A nanobody against a TrkA C-terminal domain-containing protein, one swap at a time

The target is a TrkA C-terminal domain-containing protein from Dinoroseobacter.

Target sequence: MTLPETFPAGKVSGLDLPRDTRPVARIRDGVEALADPETELCPGDCLLLAGTPDALETAAKALKDA

Starting nanobody, numbered straight along the chain: QVQLQESGGGLVQAGGSLRLSCAASGNTDGIVAEGWYRQAPGKEREFVAGIYRGVLRLYADSVKGRFTISRDNAKNTVYLQMNSLKPEDTAVYYCAVRVRLEPDGDDREIYWGQGTQVTVSS

A model of the two together, with the target as the first chain:
């Protein structure tokens, strides 16, 4: 899912996702990086999440408003 | 329209704690995001912490592990618990909310509080 233009740039470690979700990878300009705690997230990045279907939907809705 | 009232600021020694509150009133049903920003003299306003749809939290790197954002749904109040305060945390702290203009729309409006001063002395 794509991070909104309003997303405050920062590290994966600053992101406290809902239960039953976890960050997997950041995709920027077609390049994949592991979502390690030090990996930087910026507006327009694609963040790949893992989790249950309901948890993923909840997290995606919340991230769109970040 | 949404009105925001911040409270809880003040003067505290380094290593101390403060809890900021932001009470929202008015047409609060459309709030989709709540957050705290701060602005120190001579610097740009910066993001501190946010809660999104009540389920996702985000923290600036400089405050992660020291600050905790939370909300009380019954009171329409958002809190920022600030622990292990440093002189670098000195700033005016602003509460902000984003409100959905239409149930199915993508348009958002942002409302700001007037700010509360936090001063951390060494």

Both the structures and the outcomes described here are computed, and the calls of stronger or weaker binding rest on predicted interfaces, not on measured affinities.

The first variant carries V55→I. Relative to the starting nanobody, this swap is predicted to disfavor complex formation with the target. V55 sits in CDR2, where its small side chain rests against P18 and T58 of the target. Isoleucine keeps the greasy character and adds just one carbon, but the model no longer settles on a trustworthy arrangement, so the new contacts can't be read. Perhaps there is little spare room here even for that small addition. V55 stays.

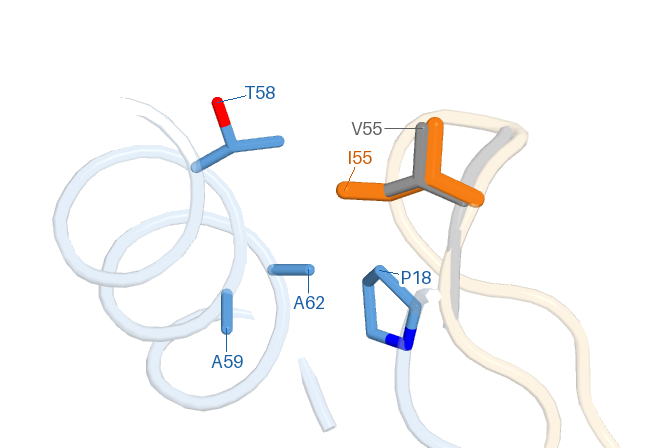
Close-up of V55→I, with the old side chain in gray, the new one in orange and target residues P18, T58, A59 and A62 in blue. In every panel, a dashed line is a polar contact in that particular model; the discussion ignores those that don't recur across predictions.

The second variant is Y52→L. When you put this swap into the binder, predicted affinity for the target falls sharply. Y52, also in CDR2, lays its ring over A62, D65 and A66 of the target. Leucine is still hydrophobic but is smaller and has no ring, and the modelled complex loses its definition, leaving no reliable view of what leucine touches. My inference is that the broad aromatic surface matters here. The tyrosine is kept.

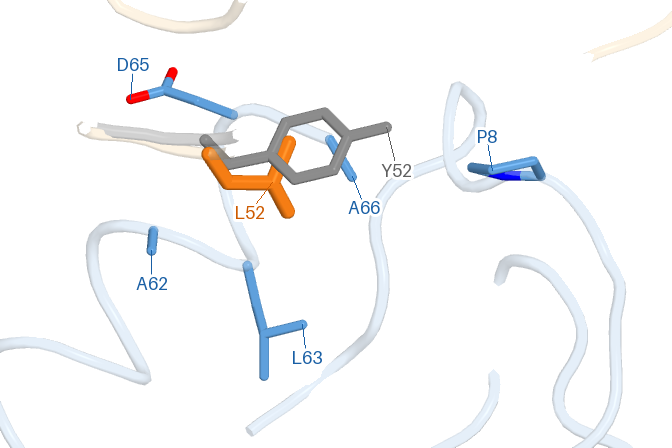
Close-up of Y52→L, with target residues P8, A62, L63, D65 and A66.

Next comes L56→F. If the binder is edited this way, it is expected to bind the target much less strongly. L56 is a CDR2 residue nestled among L15, P18, A62 and L63 of the target, an almost wholly hydrophobic setting. Phenylalanine suits that setting in polarity but is bulkier, and the predicted pose becomes too uncertain to interpret. Size is the likelier problem, since greasiness is retained. The working design keeps L56.

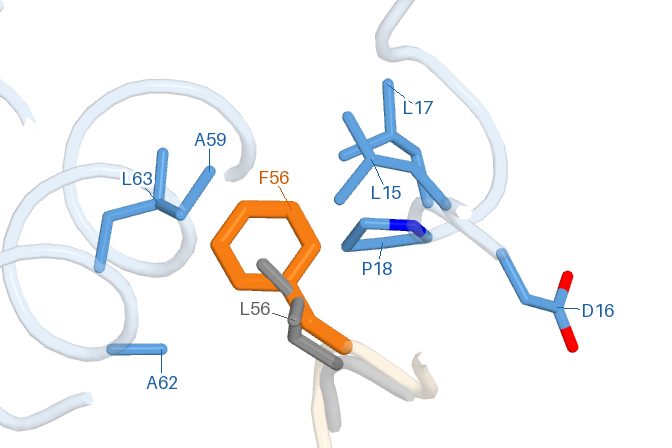
Close-up of L56→F, with target residues L15, D16, L17, P18, A59, A62 and L63.

At another CDR2 position, the variant is L58→S. My guess, from the model, is that this swap weakens binding. L58 packs against F7, P8 and L15 of the target. Serine is short and polar, and it makes only marginal contact with P8, G14 and L15. Nearby, the binder's R53 picks up packing on the target's K61, while Y52 loses its packing on D65. The simplest reading is that a hydrophobic patch on the target has lost its hydrophobic partner. L58 remains.

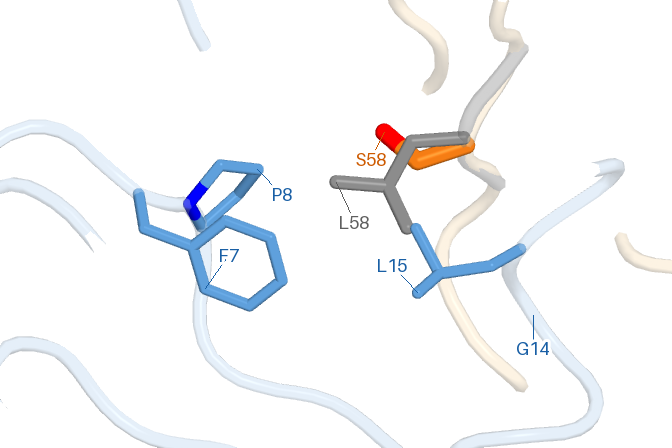
Close-up of L58→S, with target residues F7, P8, G14 and L15.

Position 56 comes up again, this time as L56→V. With this swap, predicted binding improves. Valine still packs on P18, A62 and L63 of the target, and it trades L15 for L17. Around it, the binder's R53 now packs on K61 and its D61 forms a salt bridge with K11, though Y52 gives up its packing on D65. A plausible reason is that a smaller hydrophobic side chain fits this spot more comfortably. V56 is carried forward into the working design.

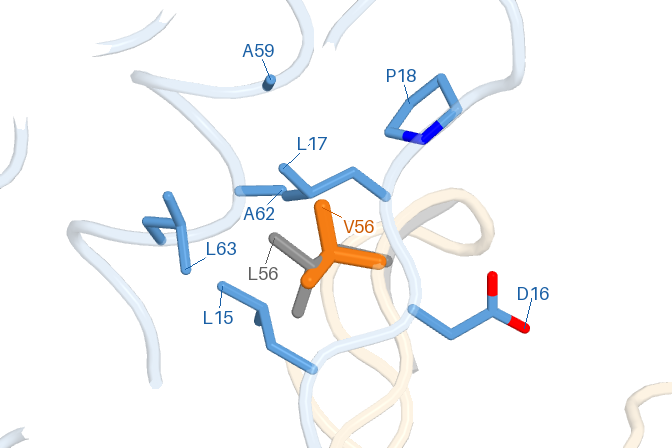
Close-up of L56→V, with target residues L15, D16, L17, P18, A59, A62 and L63.

The next variant is R53→W. Predicted binding to the target after this swap: improved, tentatively. In the working design R53, in CDR2, packs on the target's K61 and A62 and pairs its charge with D65, but it also brings its positive charge close to that of K61. Tryptophan packs on K61, A62 and D65 and makes a hydrogen bond to D65. The binder's Y52 regains its packing on D65, while D61 exchanges its salt bridge with K11 for a hydrogen bond to that residue's backbone. Losing a salt bridge might look costly; relief from the like charge and a larger packing surface may more than repay it. W53 joins V56 in the working design.

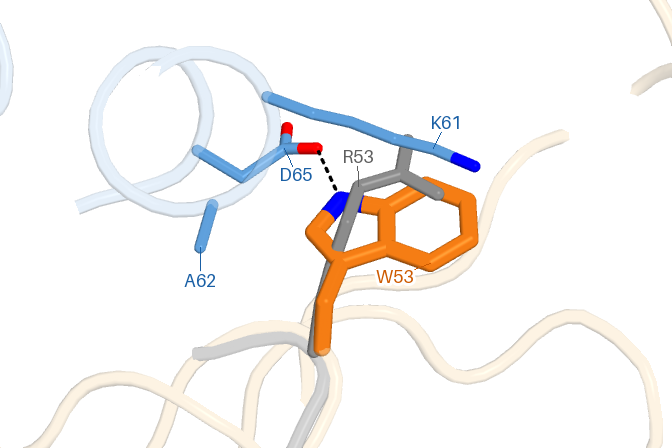
Close-up of R53→W, with target residues K61, A62 and D65.

In CDR3, the variant is R108→Y. Relative to the working design, this swap is predicted to disfavor complex formation strongly. R108 forms a salt bridge with D65 of the target. Tyrosine can offer a polar group but no positive charge, and the model gives no dependable placement for it. Loss of the charge pairing is the natural suspect. R108 stays.

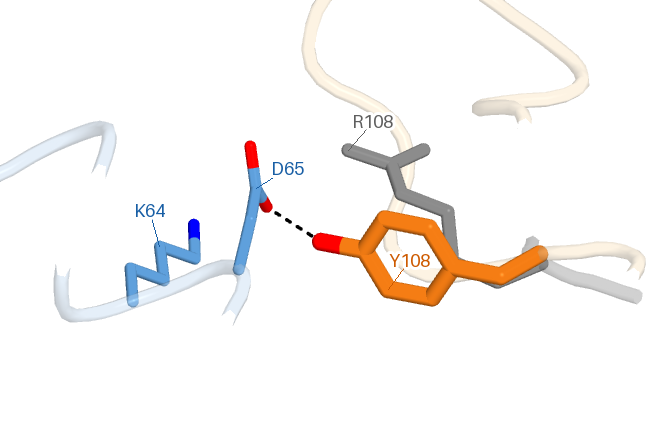
Close-up of R108→Y, with target residues K64 and D65.

Another CDR3 arginine is changed in R98→K. When you put this swap into the binder, predicted affinity for the target rises. In the working design the side chain of R98 hydrogen-bonds to the backbone of the target's D65, and the lysine does the same. Positive charge is conserved too, so the visible contacts don't explain the gain. K98 is carried forward, alongside V56 and W53.

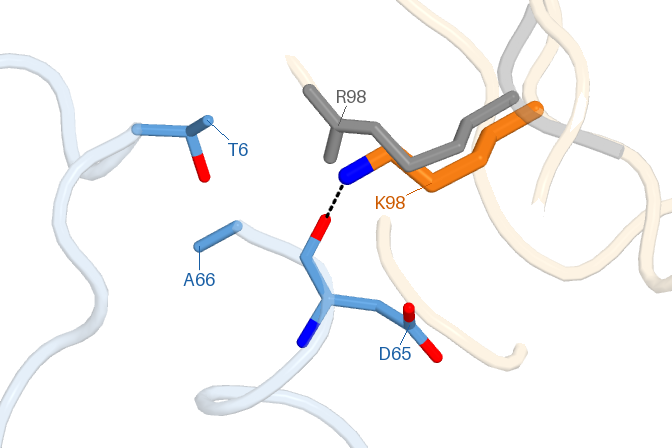
Close-up of R98→K, with target residues T6, D65 and A66.

Back in CDR2, the variant is Y59→F. If the binder is edited this way, it is expected to bind the target about as strongly as before. What residue 59 contributes is a hydrogen bond between its own backbone and that of the target's G14, and this persists with phenylalanine. The swap only removes a side-chain hydroxyl, which has no target contact here, so a flat result makes sense. With no clear gain, the working design keeps Y59.

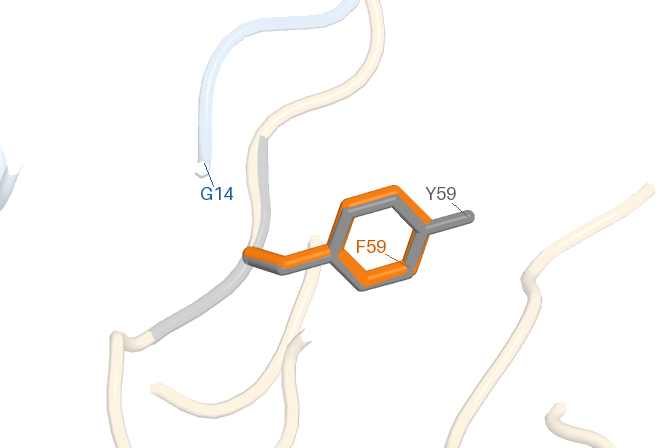
Close-up of Y59→F, with target residue G14.

The variant L101→P alters a CDR3 residue that has no steady contact with the target. My guess, from the model, is that this swap weakens binding greatly. Proline makes no steady contact either, and the one new feature, the binder's V32 packing on the target's D65, doesn't account for the drop. Proline restricts the backbone, so the harm may come through the shape of the loop. L101 is retained.

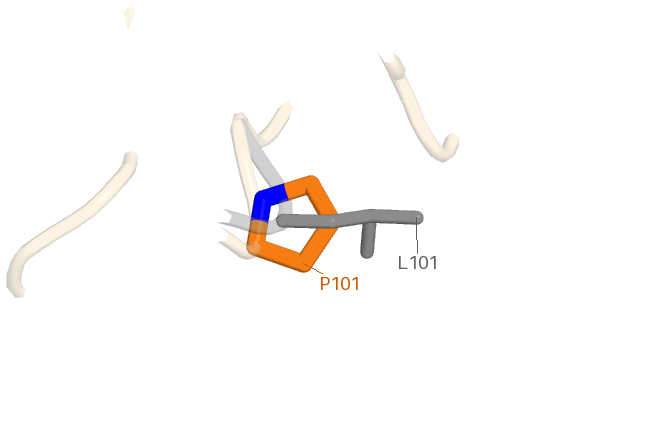
Close-up of L101→P, a position with no target residue close enough to be drawn.

Position 52 is revisited with Y52→S. With this swap, predicted binding weakens markedly. The tyrosine packs on A62, D65 and A66 of the target; serine reaches only A62, packing on it and hydrogen-bonding to its backbone. Elsewhere the binder's V32 packs on D65, L58 on A66, and K98 hydrogen-bonds to T6, while D61 loses its packing on G10. These additions don't seem to make up for the missing ring. Y52 stays.

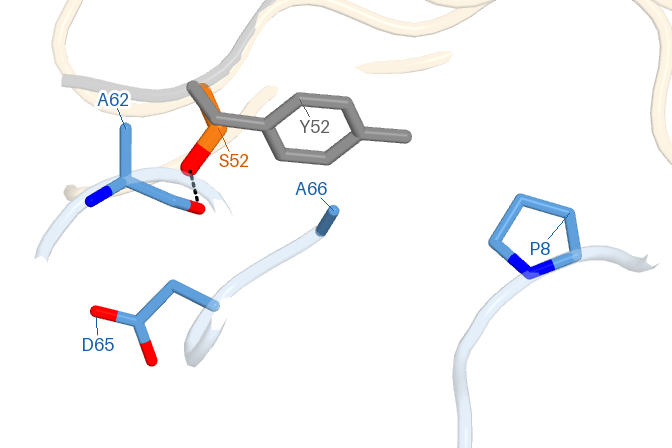
Close-up of Y52→S, with target residues P8, A62, D65 and A66.

Now the tryptophan at 53 is exchanged, in W53→N. Predicted binding to the target after this swap: greatly reduced, tentatively. W53 packs on K61, A62 and D65 and hydrogen-bonds to D65; asparagine packs only on A62. The binder's Y52 also lets go of D65 and D61 of G10, although V32 now packs on D65, V56 on A59, and K98 hydrogen-bonds to the backbone of A66. A small polar side chain probably can't cover the surface that the tryptophan does. W53 remains.

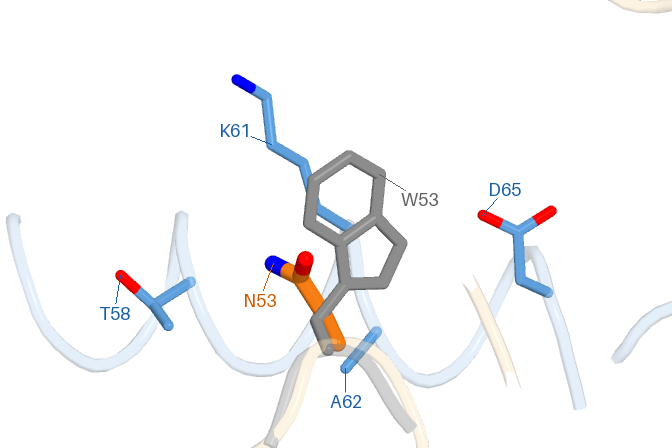
Close-up of W53→N, with target residues T58, K61, A62 and D65.

The variant R108→H returns to the CDR3 arginine. Relative to the working design, this swap is predicted to disfavor complex formation strongly. The salt bridge from R108 to the target's D65 disappears, and histidine makes no steady contact of its own. The binder's R100 forms a salt bridge with D65 instead, and V32 packs there, but Y52 loses its packing on D65 and D61 its packing on G10. Histidine is shorter than arginine and mostly uncharged at neutral pH, which may be why it can't stand in. R108 is kept.

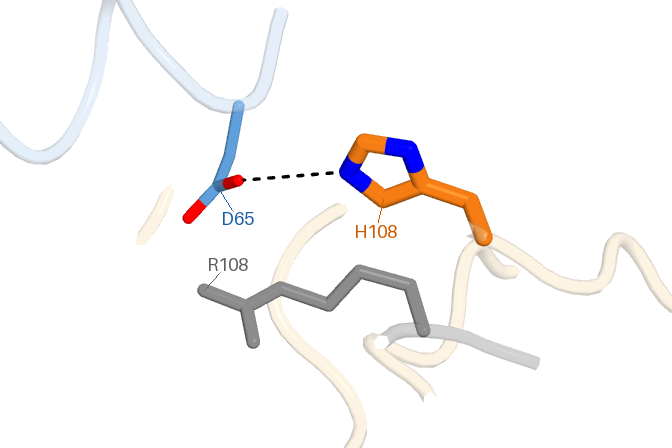
Close-up of R108→H in the working design carrying V56, W53 and K98, with target residue D65.

At position 58, the variant is L58→M. When you put this swap into the binder, predicted affinity for the target falls. Leucine packs on F7, P8 and L15; methionine keeps F7 and L15 but leaves P8 for G10 and G14. The binder's V32 gains packing on D65 as Y52 loses it, and D61 swaps its other contacts near G10 and K11 for a salt bridge with K11. Methionine is hydrophobic but longer and more flexible, so it may fill this patch less neatly. L58 stays.

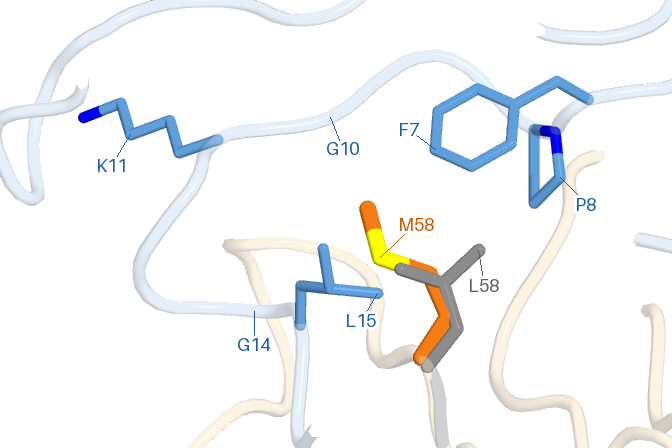
Close-up of L58→M, with target residues F7, P8, G10, K11, G14 and L15.

Position 52 is changed once more, in Y52→K. If the binder is edited this way, it is expected to bind the target much less strongly. The ring that covers A62, D65 and A66 gives way to a flexible, positively charged chain. D65 is acidic, so some attraction was conceivable, but the modelled complex is too ill-defined to show any. Charge does not appear to replace the aromatic surface. The working design keeps Y52.

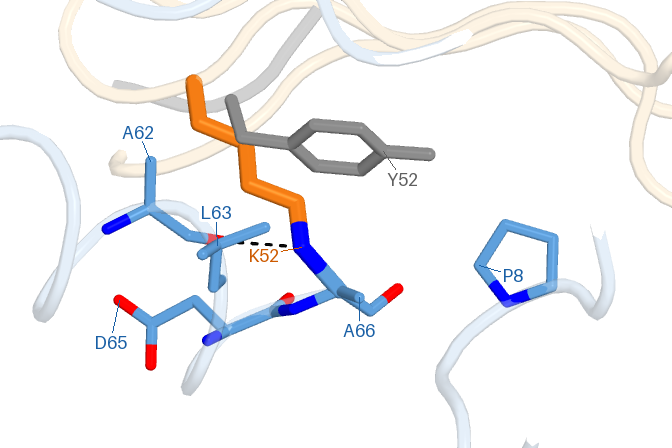
Close-up of Y52→K, with target residues P8, A62, L63, D65 and A66.

Two neighbors in CDR2 change together in L58→I + Y59→F. My guess, from the model, is that this pair strengthens binding. Isoleucine packs on the same target residues as leucine did, F7, P8 and L15, and residue 59 keeps its backbone-to-backbone hydrogen bond with G14. The contacts therefore don't explain the gain. Because Y59→F alone, in the same working design, made little difference, L58→I is the likelier source, though the two may act jointly. Both are carried forward, giving a working design with W53, V56, I58, F59 and K98.

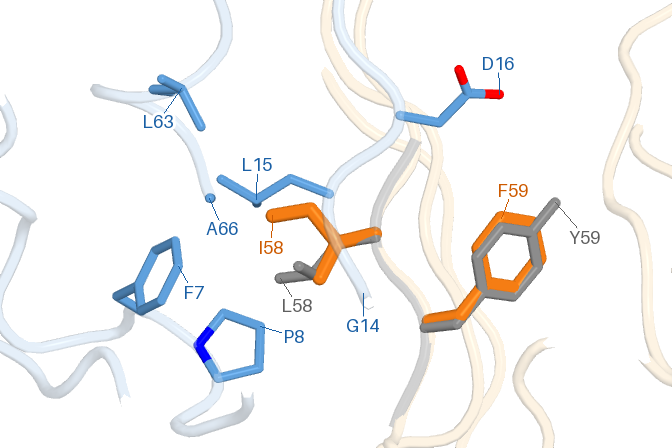
Close-up of L58→I + Y59→F, with target residues F7, P8, G14, L15, D16, L63 and A66.

The variant W53→G strips position 53 of its side chain. With this swap, predicted binding weakens. Tryptophan's packing on K61, A62 and D65 and its hydrogen bond to D65 shrink to a marginal touch on A62. The binder's V55 now packs on P18, and K98 hydrogen-bonds to the backbone of A66, apparently too little to compensate for the lost surface. W53 is retained.

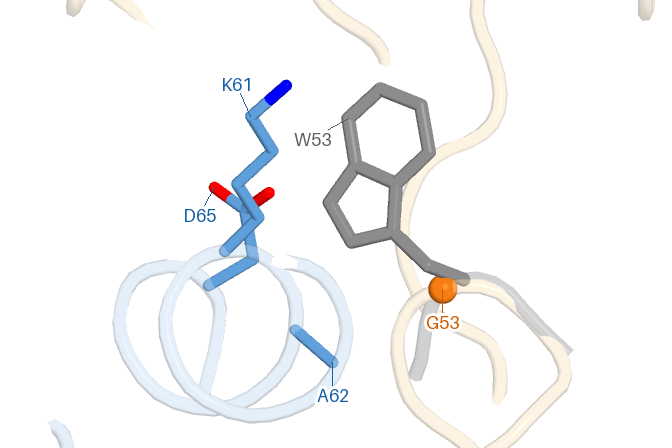
Close-up of W53→G, with target residues K61, A62 and D65.

The variant Y52→I puts a branched hydrophobic residue at position 52. Predicted binding to the target after this swap: greatly reduced, tentatively. Isoleucine packs on the same three target residues as tyrosine, A62, D65 and A66, and K98 even adds a hydrogen bond to the backbone of A66. Counting neighbors therefore doesn't explain the loss; the missing aromatic ring is the plainest candidate. Y52 stays.

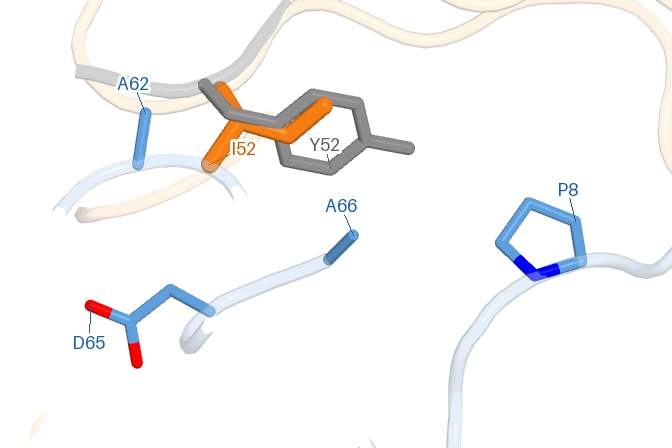
Close-up of Y52→I, with target residues P8, A62, D65 and A66.

R108→H is tried again, now alongside I58 and F59. Relative to the working design, this swap is predicted to disfavor complex formation strongly, as it did before those two changes. Histidine again makes no steady contact, the salt bridge from R108 to D65 is gone, and Y52 loses its packing on D65. R100 once more forms a salt bridge with D65, seemingly without making good the loss. R108 remains.

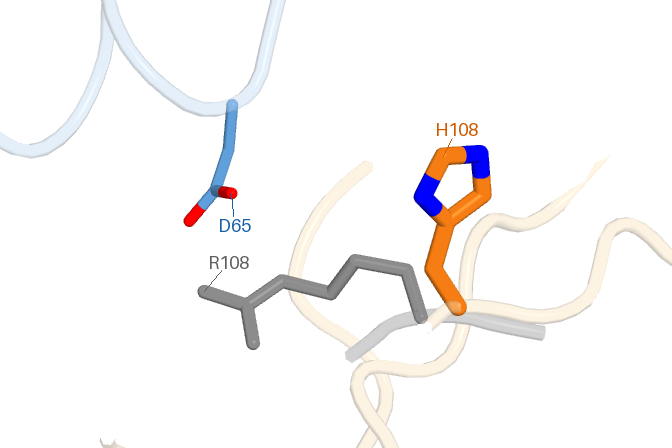
Close-up of R108→H in the working design that also carries I58 and F59, with target residue D65.

The best design overall is thus the one with R53→W, L56→V, L58→I, Y59→F and R98→K, predicted to bind far more strongly than the starting nanobody.

Best design: QVQLQESGGGLVQAGGSLRLSCAASGNTDGIVAEGWYRQAPGKEREFVAGIYWGVVRIFADSVKGRFTISRDNAKNTVYLQMNSLKPEDTAVYYCAVKVRLEPDGDDREIYWGQGTQVTVSS

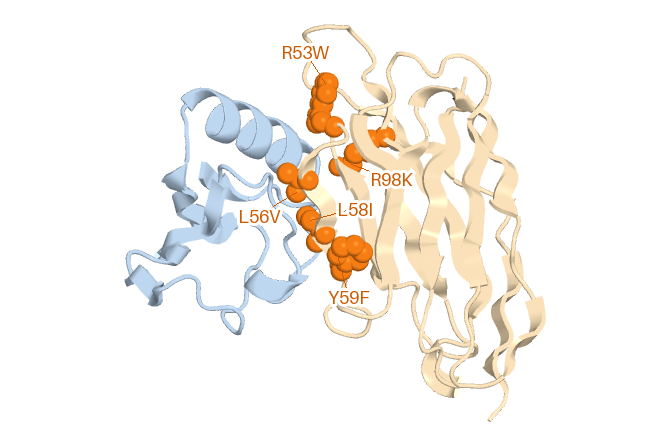
The whole complex, with the target in pale blue, the binder in pale orange and the side chains that differ from the starting nanobody as orange spheres.

What this target seems to want, as far as the predictions go, is a CDR2 that is mostly hydrophobic and closely fitted, backed by positive charge from CDR3. At 52 they favor tyrosine, for leucine, serine, lysine and isoleucine all cost a great deal, even when the contacts look preserved. At 53 they favor a large aromatic residue: tryptophan over K61, A62 and D65 does better than arginine, asparagine or glycine. At 55 and 56 they favor compact hydrophobic side chains, with valine preferred to isoleucine at 55, and to leucine at 56, where phenylalanine does worst.

Position 58, facing F7, P8 and L15, calls for a branched hydrophobic residue. Leucine serves, and isoleucine is probably better, though it was tried only together with Y59→F; serine and methionine are worse. At 59 the backbone makes the contact, so tyrosine and phenylalanine are nearly interchangeable. In CDR3, 108 should stay arginine to pair with the acidic D65, as neither tyrosine nor histidine replaces it, while 98 accepts lysine in place of arginine, with a predicted gain. The predictions also advise against proline at 101: a residue that touches nothing on the target can still matter.